Nanobody designs against the molybdopterin synthase sulfur carrier subunit

The target is the molybdopterin synthase sulfur carrier subunit from Bacillales: MESKIKVLCFADLGEKLGRSLEIPAETDLTAAELRQRVIKLYPQFQSDLQSCLIAVNQEYATGETMVNTGDEIAFIPPVSGG

The starting binder is a nanobody of 125 residues: QVQLQESGGGLVQPGGSLRLSCAASGFIFFIAGMSWVRQAPGEGREWVSYISPEDGDTYYADSVKGRFTIARDNVKNTLYLLMDSLKSDDTAVYYCARTSPFGDPRSGDDERVVWGQGTQVTVSS

The predicted pose of the binder on its target:
């Protein structure tokens, strides 16, 4: 069946890409692979996307953390603007 | 690890007010959707209110609109429910819940929902 990973984009990243994205995925992506897919879709925001933190199910993830359909994924810009 | 602890319940007269608090720990609070759900004696759980992540859009069940206000403090990792104009029908155990920021905010059946232990609100003359 078709699978999509839902991603929330926080802060100014949400204003640039939209607050919610759906990223096609078959299965078994790492957080690092997910970041690369989002960069492919939004290459104008590569720098923003490379610098953001990724959370999986409300816990910060490493690049090696596995993500699945149904997981809650967040892209969080690092704290700098305030 | 994930903990939600409600407080602020009690006995109040009809027309009175209460403020419930829910202290959250063990997860990144500001990126989570949060809900209040209540359960009256002998009944199923009834969704009350939802607030979305960050600055939070708010949503309310028709039975509480205009009387209840949901709020979040993302610095203190605390969810609130301000209840005004309380009625006897509001008597229930009130649960704080971490709920999905996707999908229907009224759903309590997602396996990833995390529940607190509840706080009793009794509205009695």
């Amino acid at each position: 069946m078709e699978s999509k990973i839902k991603v929330l984009c926080f802060a100014d990243l949400g204003e640039k890409l939209g607050r919610s994205l759906e990223i096609p995925a078959e299965t078994d992506l790492t957080a690092a692979e997910l970041r690369q897919r989002v960069i492919k879709l939004y290459p104008q925001f590569q720098s923003d996307l490379q610098s953001c933190l990724i959370a999986v199910n409300q816990e910060y993830a490493t690049g090696e953390t596995m993500v699945n359909t149904g997981d809650e994924i967040a892209f969080i810009p690092p704290v700098s603007g305030g | 690890q994930v903990q939600l602890q409600e407080s602020g319940g009690g006995l109040v007269q009809p027309g009175g007010s209460l403020r419930l608090s829910c202290a959250a720990s063990g997860f990144i609070f500001f990126i989570a959707g949060m809900s209040w759900v209540r359960q009256a004696p002998g009944e199923g759980r009834e969704w009350v209110s939802y607030i979305s992540p960050e600055d939070g859009d708010t949503y309310y069940a028709d039975s509480v609109k205009g009387r209840f206000t949901i709020a979040r403090d993302n610095v203190k990792n605390t969810l609130y429910l301000l209840m005004d104009s309380l009625k006897s029908d509001d008597t229930a155990v009130y649960y704080c819940a971490r709920t999905s920021p996707f999908g229907d905010p009224r759903s309590g059946d997602d396996e990833r929902v995390v529940w607190g232990q509840g706080t009793q609100v009794t509205v009695s003359s």

The site combines hydrophobic strand residues of the target (Leu8, Phe10, Ala74, Ile76) with charged ones (Lys6, Glu72) and with loops bearing Arg19, Gly70 and the stretch from Asn57 to Tyr60. The binder's CDR1 lies against target Gln58 and Ile76, CDR2 meets target Phe10, and CDR3 covers target Leu8 and Glu72. Numbering runs sequentially along each chain, with no antibody scheme. All structures and changes in binding described here are computed, and none is measured.

The first design combines Phe27Thr, Phe30Leu and Ser100Tyr and is a poorer predicted binder than the start. In the starting binder, Phe27 rests against target Gln58, Phe30 against target Ile76, and Ser100 hydrogen bonds to target Glu72. The variant cannot be placed reliably, so its contacts are unknown. Removing aromatic surface from CDR1 is a plausible cost.

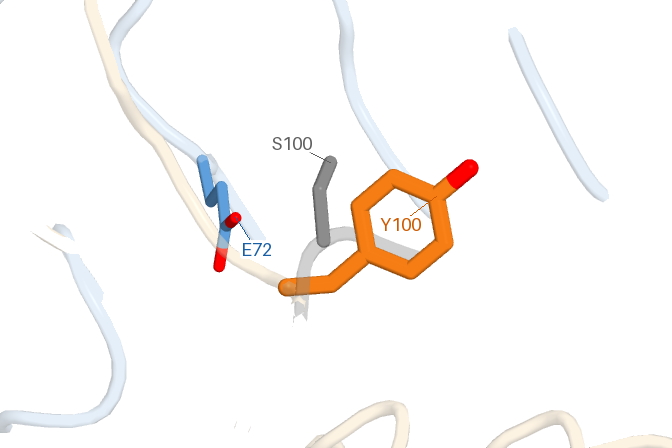
Ser100Tyr beside target Glu72, with the variant laid onto the earlier pose, the old side chain in gray, the new one in orange and the target in blue. In every panel, a dashed line is a polar contact in that particular model; some don't hold up in repeat predictions, and the text doesn't count them.

Ser100Tyr alone is predicted to be harmless but no help, and the start remains the running best. The tyrosine gives up serine's hydrogen bond to target Glu72, leans on target Asn57 and bonds to the backbone of target Gly70. This looks like an even trade, and it suggests that the previous loss involves the CDR1 mutations.

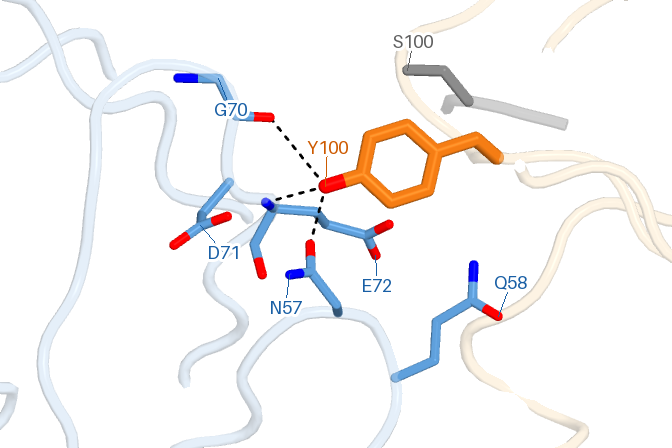
Ser100Tyr among target Asn57, Gln58, Gly70, Asp71 and Glu72.

With Arg98Gly and Phe102Met, both in CDR3, the design comes out behind in the prediction. Binder Arg98 lies along target Gln58 and hydrogen bonds to it, while binder Phe102 covers target Lys6, Leu8 and Glu72. No dependable pose emerges for the variant. Glycine has no side chain to replace arginine's, and methionine lacks a ring's flat face, so either could be responsible.

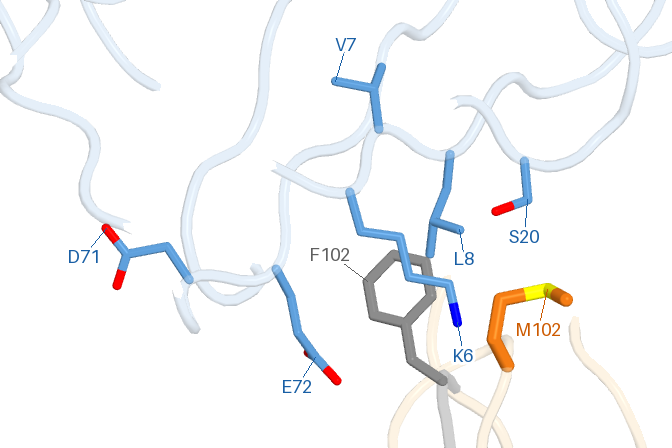
Phe102Met with target Lys6, Leu8, Glu72 and their neighbours.

Pro101Phe is expected to give a stronger binder and becomes the running best. The CDR3 proline touches target Leu8 and Glu72. Phenylalanine keeps those contacts, extends to target Gln58 and Ala74, and makes a backbone hydrogen bond to target Glu72. The gain may come from covering more of the hydrophobic strand surface, from freeing a backbone amide that proline cannot offer, or from both.

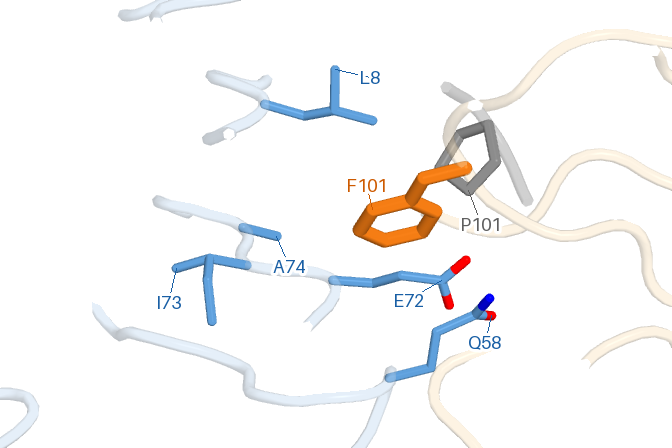
Pro101Phe with target Leu8, Gln58, Glu72, Ile73 and Ala74.

Adding Glu54Phe and Ser107Thr improves the modelled interface, and both are carried forward. In CDR2, Glu54 touches target Phe10 and bonds to the backbone of target Ala11. The new ring gives up that bond but contacts target Leu8, Phe10 and Arg19, a good setting for an aromatic group. Binder Asp55 gains a salt bridge to target Arg19, and binder Phe102 shifts from target Leu8 toward Gly70 and Asp71. Binder position 107 has no lasting contact before or after, so Phe54 is the likelier contributor, though it is not tested alone.

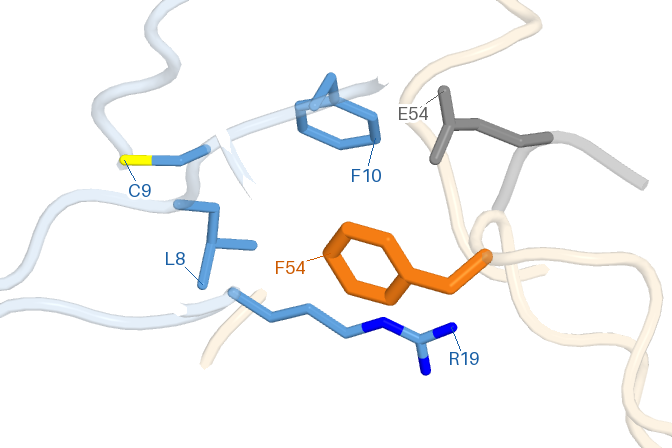
Glu54Phe with target Leu8, Cys9, Phe10 and Arg19, the old binder laid onto the new pose.

The CDR3 pair Gly108Ile and Arg112Gln is predicted to be harmful and is dropped. Binder Arg112 hydrogen bonds to the backbone of target Gly70, whereas the shorter glutamine only grazes target Gly70 and Glu72. Binder Phe102 also leaves target Gly70 and Asp71 and returns to Leu8. Neither residue at binder position 108 holds a steady contact, which makes the lost hydrogen bond the more apparent cost.

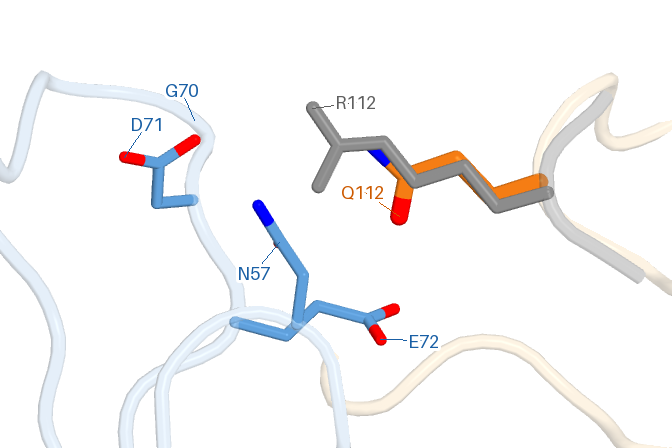
Arg112Gln near target Asn57, Gly70, Asp71 and Glu72.

Phe101Asn leaves the prediction about level, so the running best keeps Phe101. Here the phenylalanine contacts target Leu8, Glu72 and Ile73, with backbone hydrogen bonds to target Lys6 and Glu72. Asparagine still touches target Leu8 and Glu72, retains the backbone bond to Glu72 and adds a side-chain bond to it. Since a small polar residue does as well, the advantage over proline may lie largely in the backbone, or the new bond may offset lost packing.

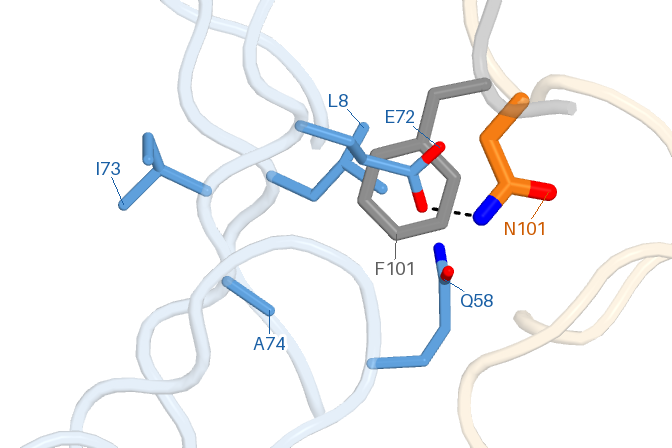
Phe101Asn with target Leu8, Gln58, Glu72, Ile73 and Ala74.

A design with Phe27Arg and Ser100Glu is expected to be a much weaker binder. In the running best, Phe27 only brushes target Gln58 and Ser100 only brushes target Glu72, so losing those contacts hardly explains the drop. The variant's placement is uncertain. Glutamate next to target Glu72 could bring like charges together, although the arginine may also contribute.

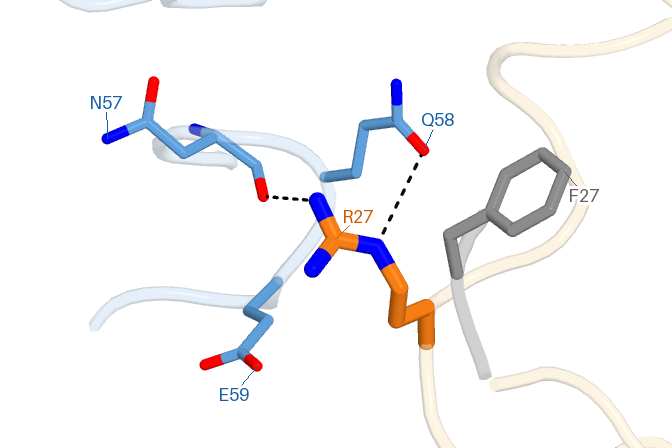
Phe27Arg beside target Asn57, Gln58 and Glu59.

Ile28Val, Ile31Val and Pro53Leu together fall far behind in the prediction, with no trustworthy pose. Binder Ile28 lies across target Gln58, Glu59 and Tyr60 and bonds backbone to backbone with Gln58. Binder Ile31 sits among target Phe10, Gln58 and Ile76, and binder Pro53 also meets target Phe10. All the replacements are hydrophobic, which suggests that shape matters: valines may leave gaps, and leucine may crowd the site or reshape CDR2.

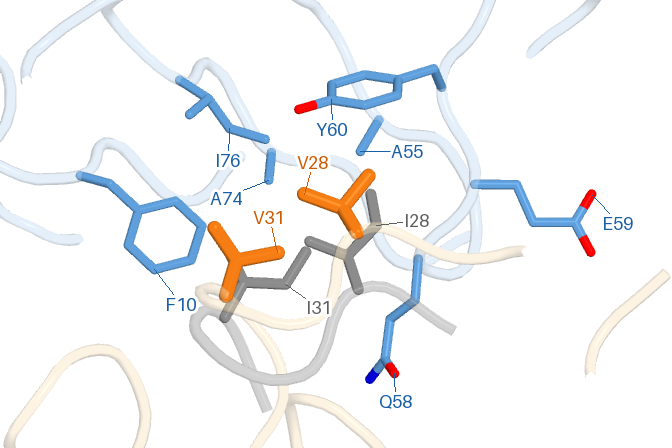
Ile28Val and Ile31Val with target Phe10, Gln58, Glu59, Tyr60 and Ile76.

With Phe27Ile, Ile28His and Phe30Ile, the modelled interface deteriorates sharply. These CDR1 positions supply, in order, a light touch on target Gln58, the contact along target Gln58 to Tyr60, and the cover for target Ile76. The new contacts cannot be assigned. A polar histidine may fit poorly where isoleucine lies, and branched isoleucines may not reach as far as the rings they replace.

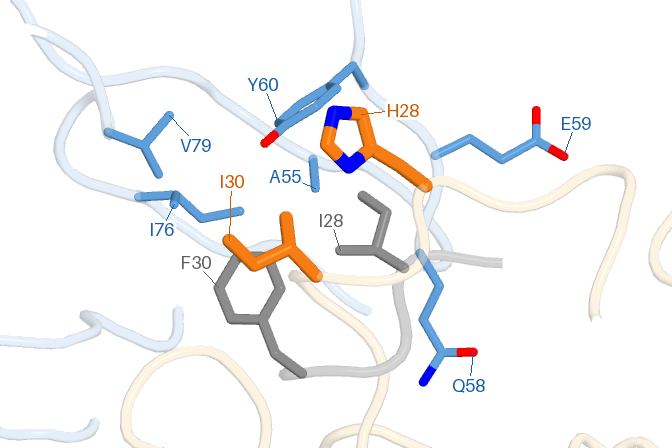
Ile28His and Phe30Ile with target Gln58, Glu59, Tyr60, Ile76 and Val79.

Ala32Leu with Phe102Lys makes a much poorer predicted binder, without a settled position on the target. Binder Ala32 just reaches target Gln58, and leucine may be too large there. Binder Phe102 lies against target Lys6, Gly70, Asp71 and Glu72. Lysine could in principle pair with the acidic residues, but it removes the ring and brings a positive charge near target Lys6.

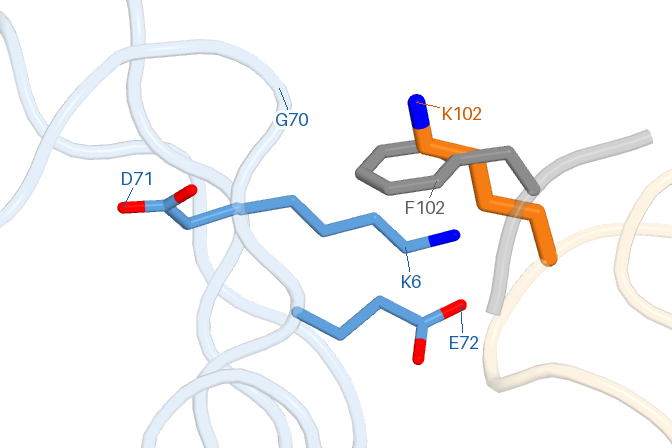
Phe102Lys with target Lys6, Gly70, Asp71 and Glu72.

Arg112Gln by itself comes out behind in the prediction. The glutamine rests on target Glu72 without making arginine's hydrogen bond to the backbone of target Gly70, and binder Phe102 again trades target Gly70 and Asp71 for Leu8. This mutation is therefore enough to account for the earlier loss alongside Gly108Ile.

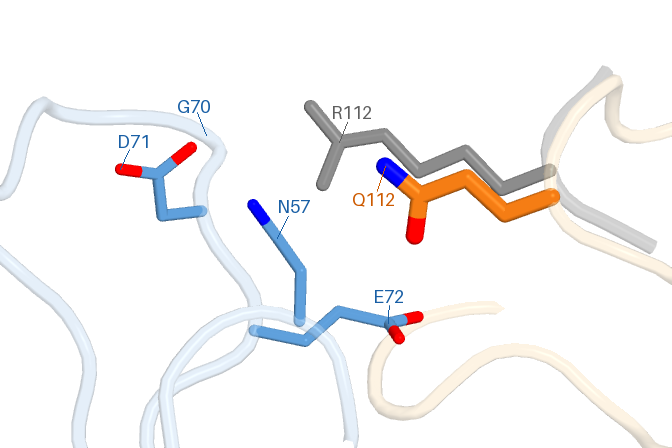
Arg112Gln with target Asn57, Gly70, Asp71 and Glu72.

Combining Gly33Ala, Gly103Asn and Arg112Gln gives a far better predicted binder, and all three enter the running best. This time Gln112 does bond to the backbone of target Gly70, as arginine does. Binder Phe27 settles against target Gln58, binder Arg98 regains its hydrogen bond to that residue, and the salt bridge with target Arg19 passes from binder Asp55 to binder Asp57. Binder Phe101 loses its packing against target Glu72, and binder Phe102 leaves target Gly70.

Binder positions 33 and 103 have no steady target contact before or after. Replacing glycine restricts a backbone, so one or both mutations may shape CDR1 and CDR3 for the site. Their shares cannot be separated, but the predicted effect of Arg112Gln alone is a poor guide to this combination.

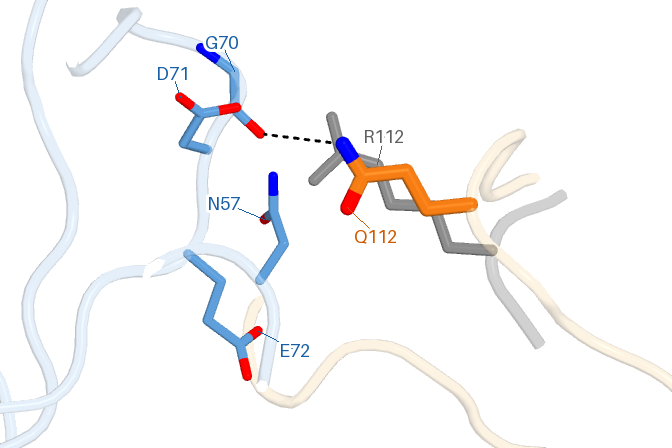
Arg112Gln shown against target Asn57, Gly70, Asp71 and Glu72.

Ile31Trp, Phe102Trp and Gln112Asn are jointly predicted to be very harmful, and the complex cannot be modelled with confidence. Binder Ile31 occupies the space among target Phe10, Gln58 and Ile76, and binder Phe102 now fits against target Lys6, Val7, Leu8, Ser20 and Glu72. Tryptophan may overfill either place, while asparagine may be too short to keep glutamine's bond to target Gly70.

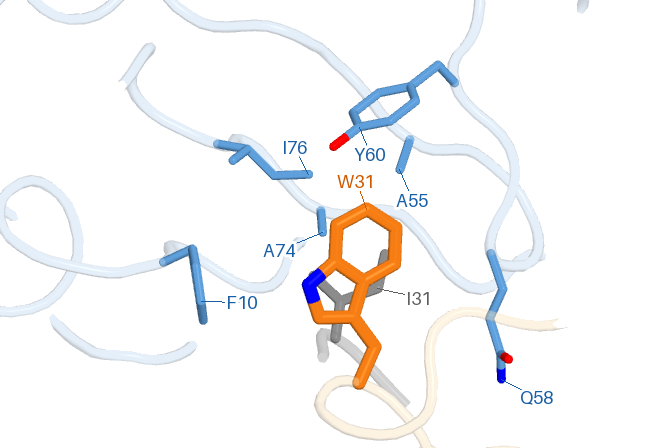
Ile31Trp among target Phe10, Ala55, Gln58, Tyr60, Ala74 and Ile76.

The design with Ser100Met and Gly108Ile comes out ahead in the prediction and becomes the running best. Methionine exchanges serine's hydrogen bond to target Glu72 for packing against the same residue, and binder Phe102 gains a backbone hydrogen bond to it. Binder Ile108, like the glycine, has no lasting target contact. A flexible, uncharged side chain at position 100 may help CDR3 settle along the strand, but an indirect effect of Ile108 is also possible.

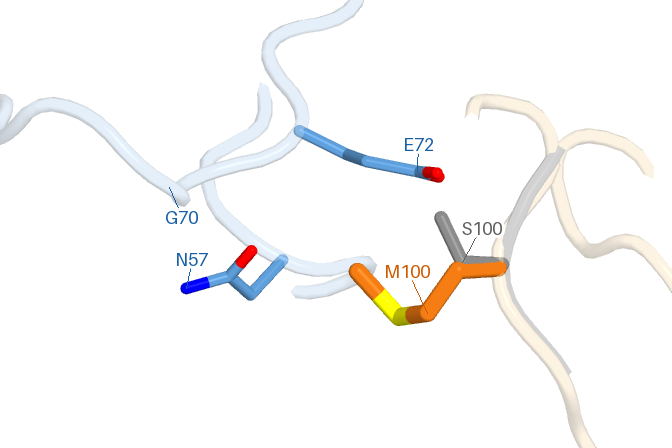
Ser100Met with target Asn57, Gly70 and Glu72.

Phe54Leu, Arg98His and Phe101Arg are expected to yield a far weaker binder, whose pose is unresolved. Leucine offers less surface than Phe54 to target Leu8, Phe10 and Arg19, and histidine may not reach target Gln58 as Arg98 does. Arginine at binder position 101 could keep the backbone bond to target Glu72, but would put a charge beside hydrophobic target Leu8.

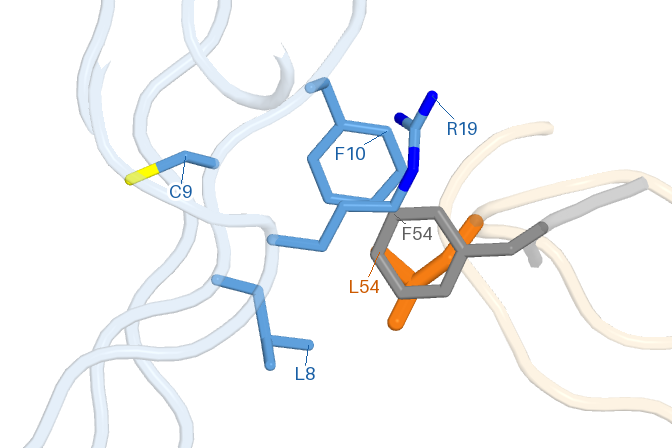
Phe54Leu with target Leu8, Cys9, Phe10 and Arg19.

Under Pro53Phe and Arg98Gln, the modelled interface deteriorates badly and no reliable arrangement is found. The compact binder Pro53 sits against target Phe10, where a large ring may not fit. Glutamine can form hydrogen bonds, but may lack the length with which binder Arg98 both flanks and bonds to target Gln58.

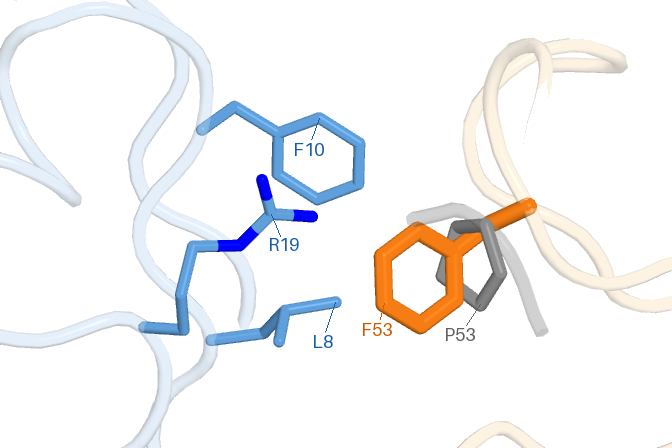
Pro53Phe with target Leu8, Phe10 and Arg19.

A design carrying Ala32Asn, Phe54Ser and Arg98His lands far behind in the prediction, with its contacts left uncertain. Serine is too small to replace the ring over target Leu8, Phe10 and Arg19. The other mutations both border target Gln58, which binder Ala32 skims and binder Arg98 bonds to, so separate parts of the interface may suffer at once.

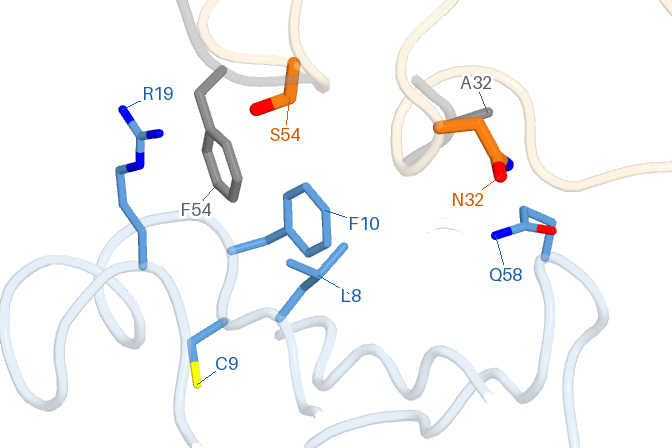
Phe54Ser and Ala32Asn with target Leu8, Phe10, Arg19 and Gln58, the variant laid onto the earlier pose.

Phe30Ile, Ala32Ser and Phe102Trp produce a much poorer predicted binder. Ile30 loses phenylalanine's contact with target Ile76 and only grazes target Phe10, while Ser32 stays as marginal to target Gln58 as alanine. Trp102 keeps target Lys6, Leu8 and Ser20 but loses Val7 and Glu72, including the backbone bond. Binder Ile31 also parts from target Gln58, and binder Gln112 loses its bond to target Gly70. Losses at unmutated positions suggest that a local misfit unseats both loops.

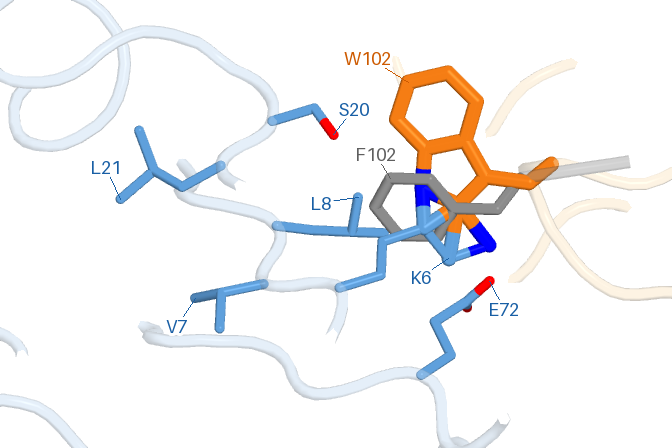
Phe102Trp with target Lys6, Val7, Leu8, Ser20, Leu21 and Glu72.

The best design overall carries Gly33Ala, Glu54Phe, Ser100Met, Pro101Phe, Gly103Asn, Ser107Thr, Gly108Ile and Arg112Gln. It is a far better predicted binder than the start, and its interface is modelled with confidence.

Its sequence is: QVQLQESGGGLVQPGGSLRLSCAASGFIFFIAAMSWVRQAPGEGREWVSYISPFDGDTYYADSVKGRFTIARDNVKNTLYLLMDSLKSDDTAVYYCARTMFFNDPRTIDDEQVVWGQGTQVTVSS

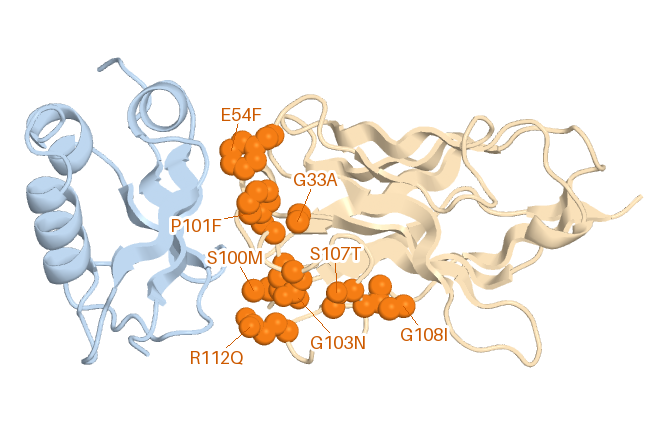
The whole final complex, with the target in pale blue, the binder in pale orange and side chains that differ from the start as orange spheres.

The predictions favor closely fitted hydrophobic cover for target Leu8, Phe10 and Ile76, supplied by binder Phe30, Ile31, Pro53 and Phe54, with a binder aspartate nearby to pair with target Arg19. Around target Gln58, they favor binder Phe27, Ile28 with its backbone bond, a small residue at 32 and the long hydrogen bond donor Arg98. Most of this evidence comes from grouped mutations, so it supports these sets more firmly than any single member.

Along target Glu72, the predictions favor backbone hydrogen bonds from CDR3, with an uncharged residue at binder position 100, phenylalanine or asparagine over proline at 101, and phenylalanine at 102. Binder position 112 does best when it bonds to the backbone of target Gly70, which glutamine achieves here only once Ala33 and Asn103 are present. The changes to avoid are those found in designs predicted to be weaker: trimming the hydrophobic residues of CDR1 or binder Phe54, replacing binder Pro53 or Arg98, putting tryptophan at 31 or 102, and adding charge at binder positions 100 to 102.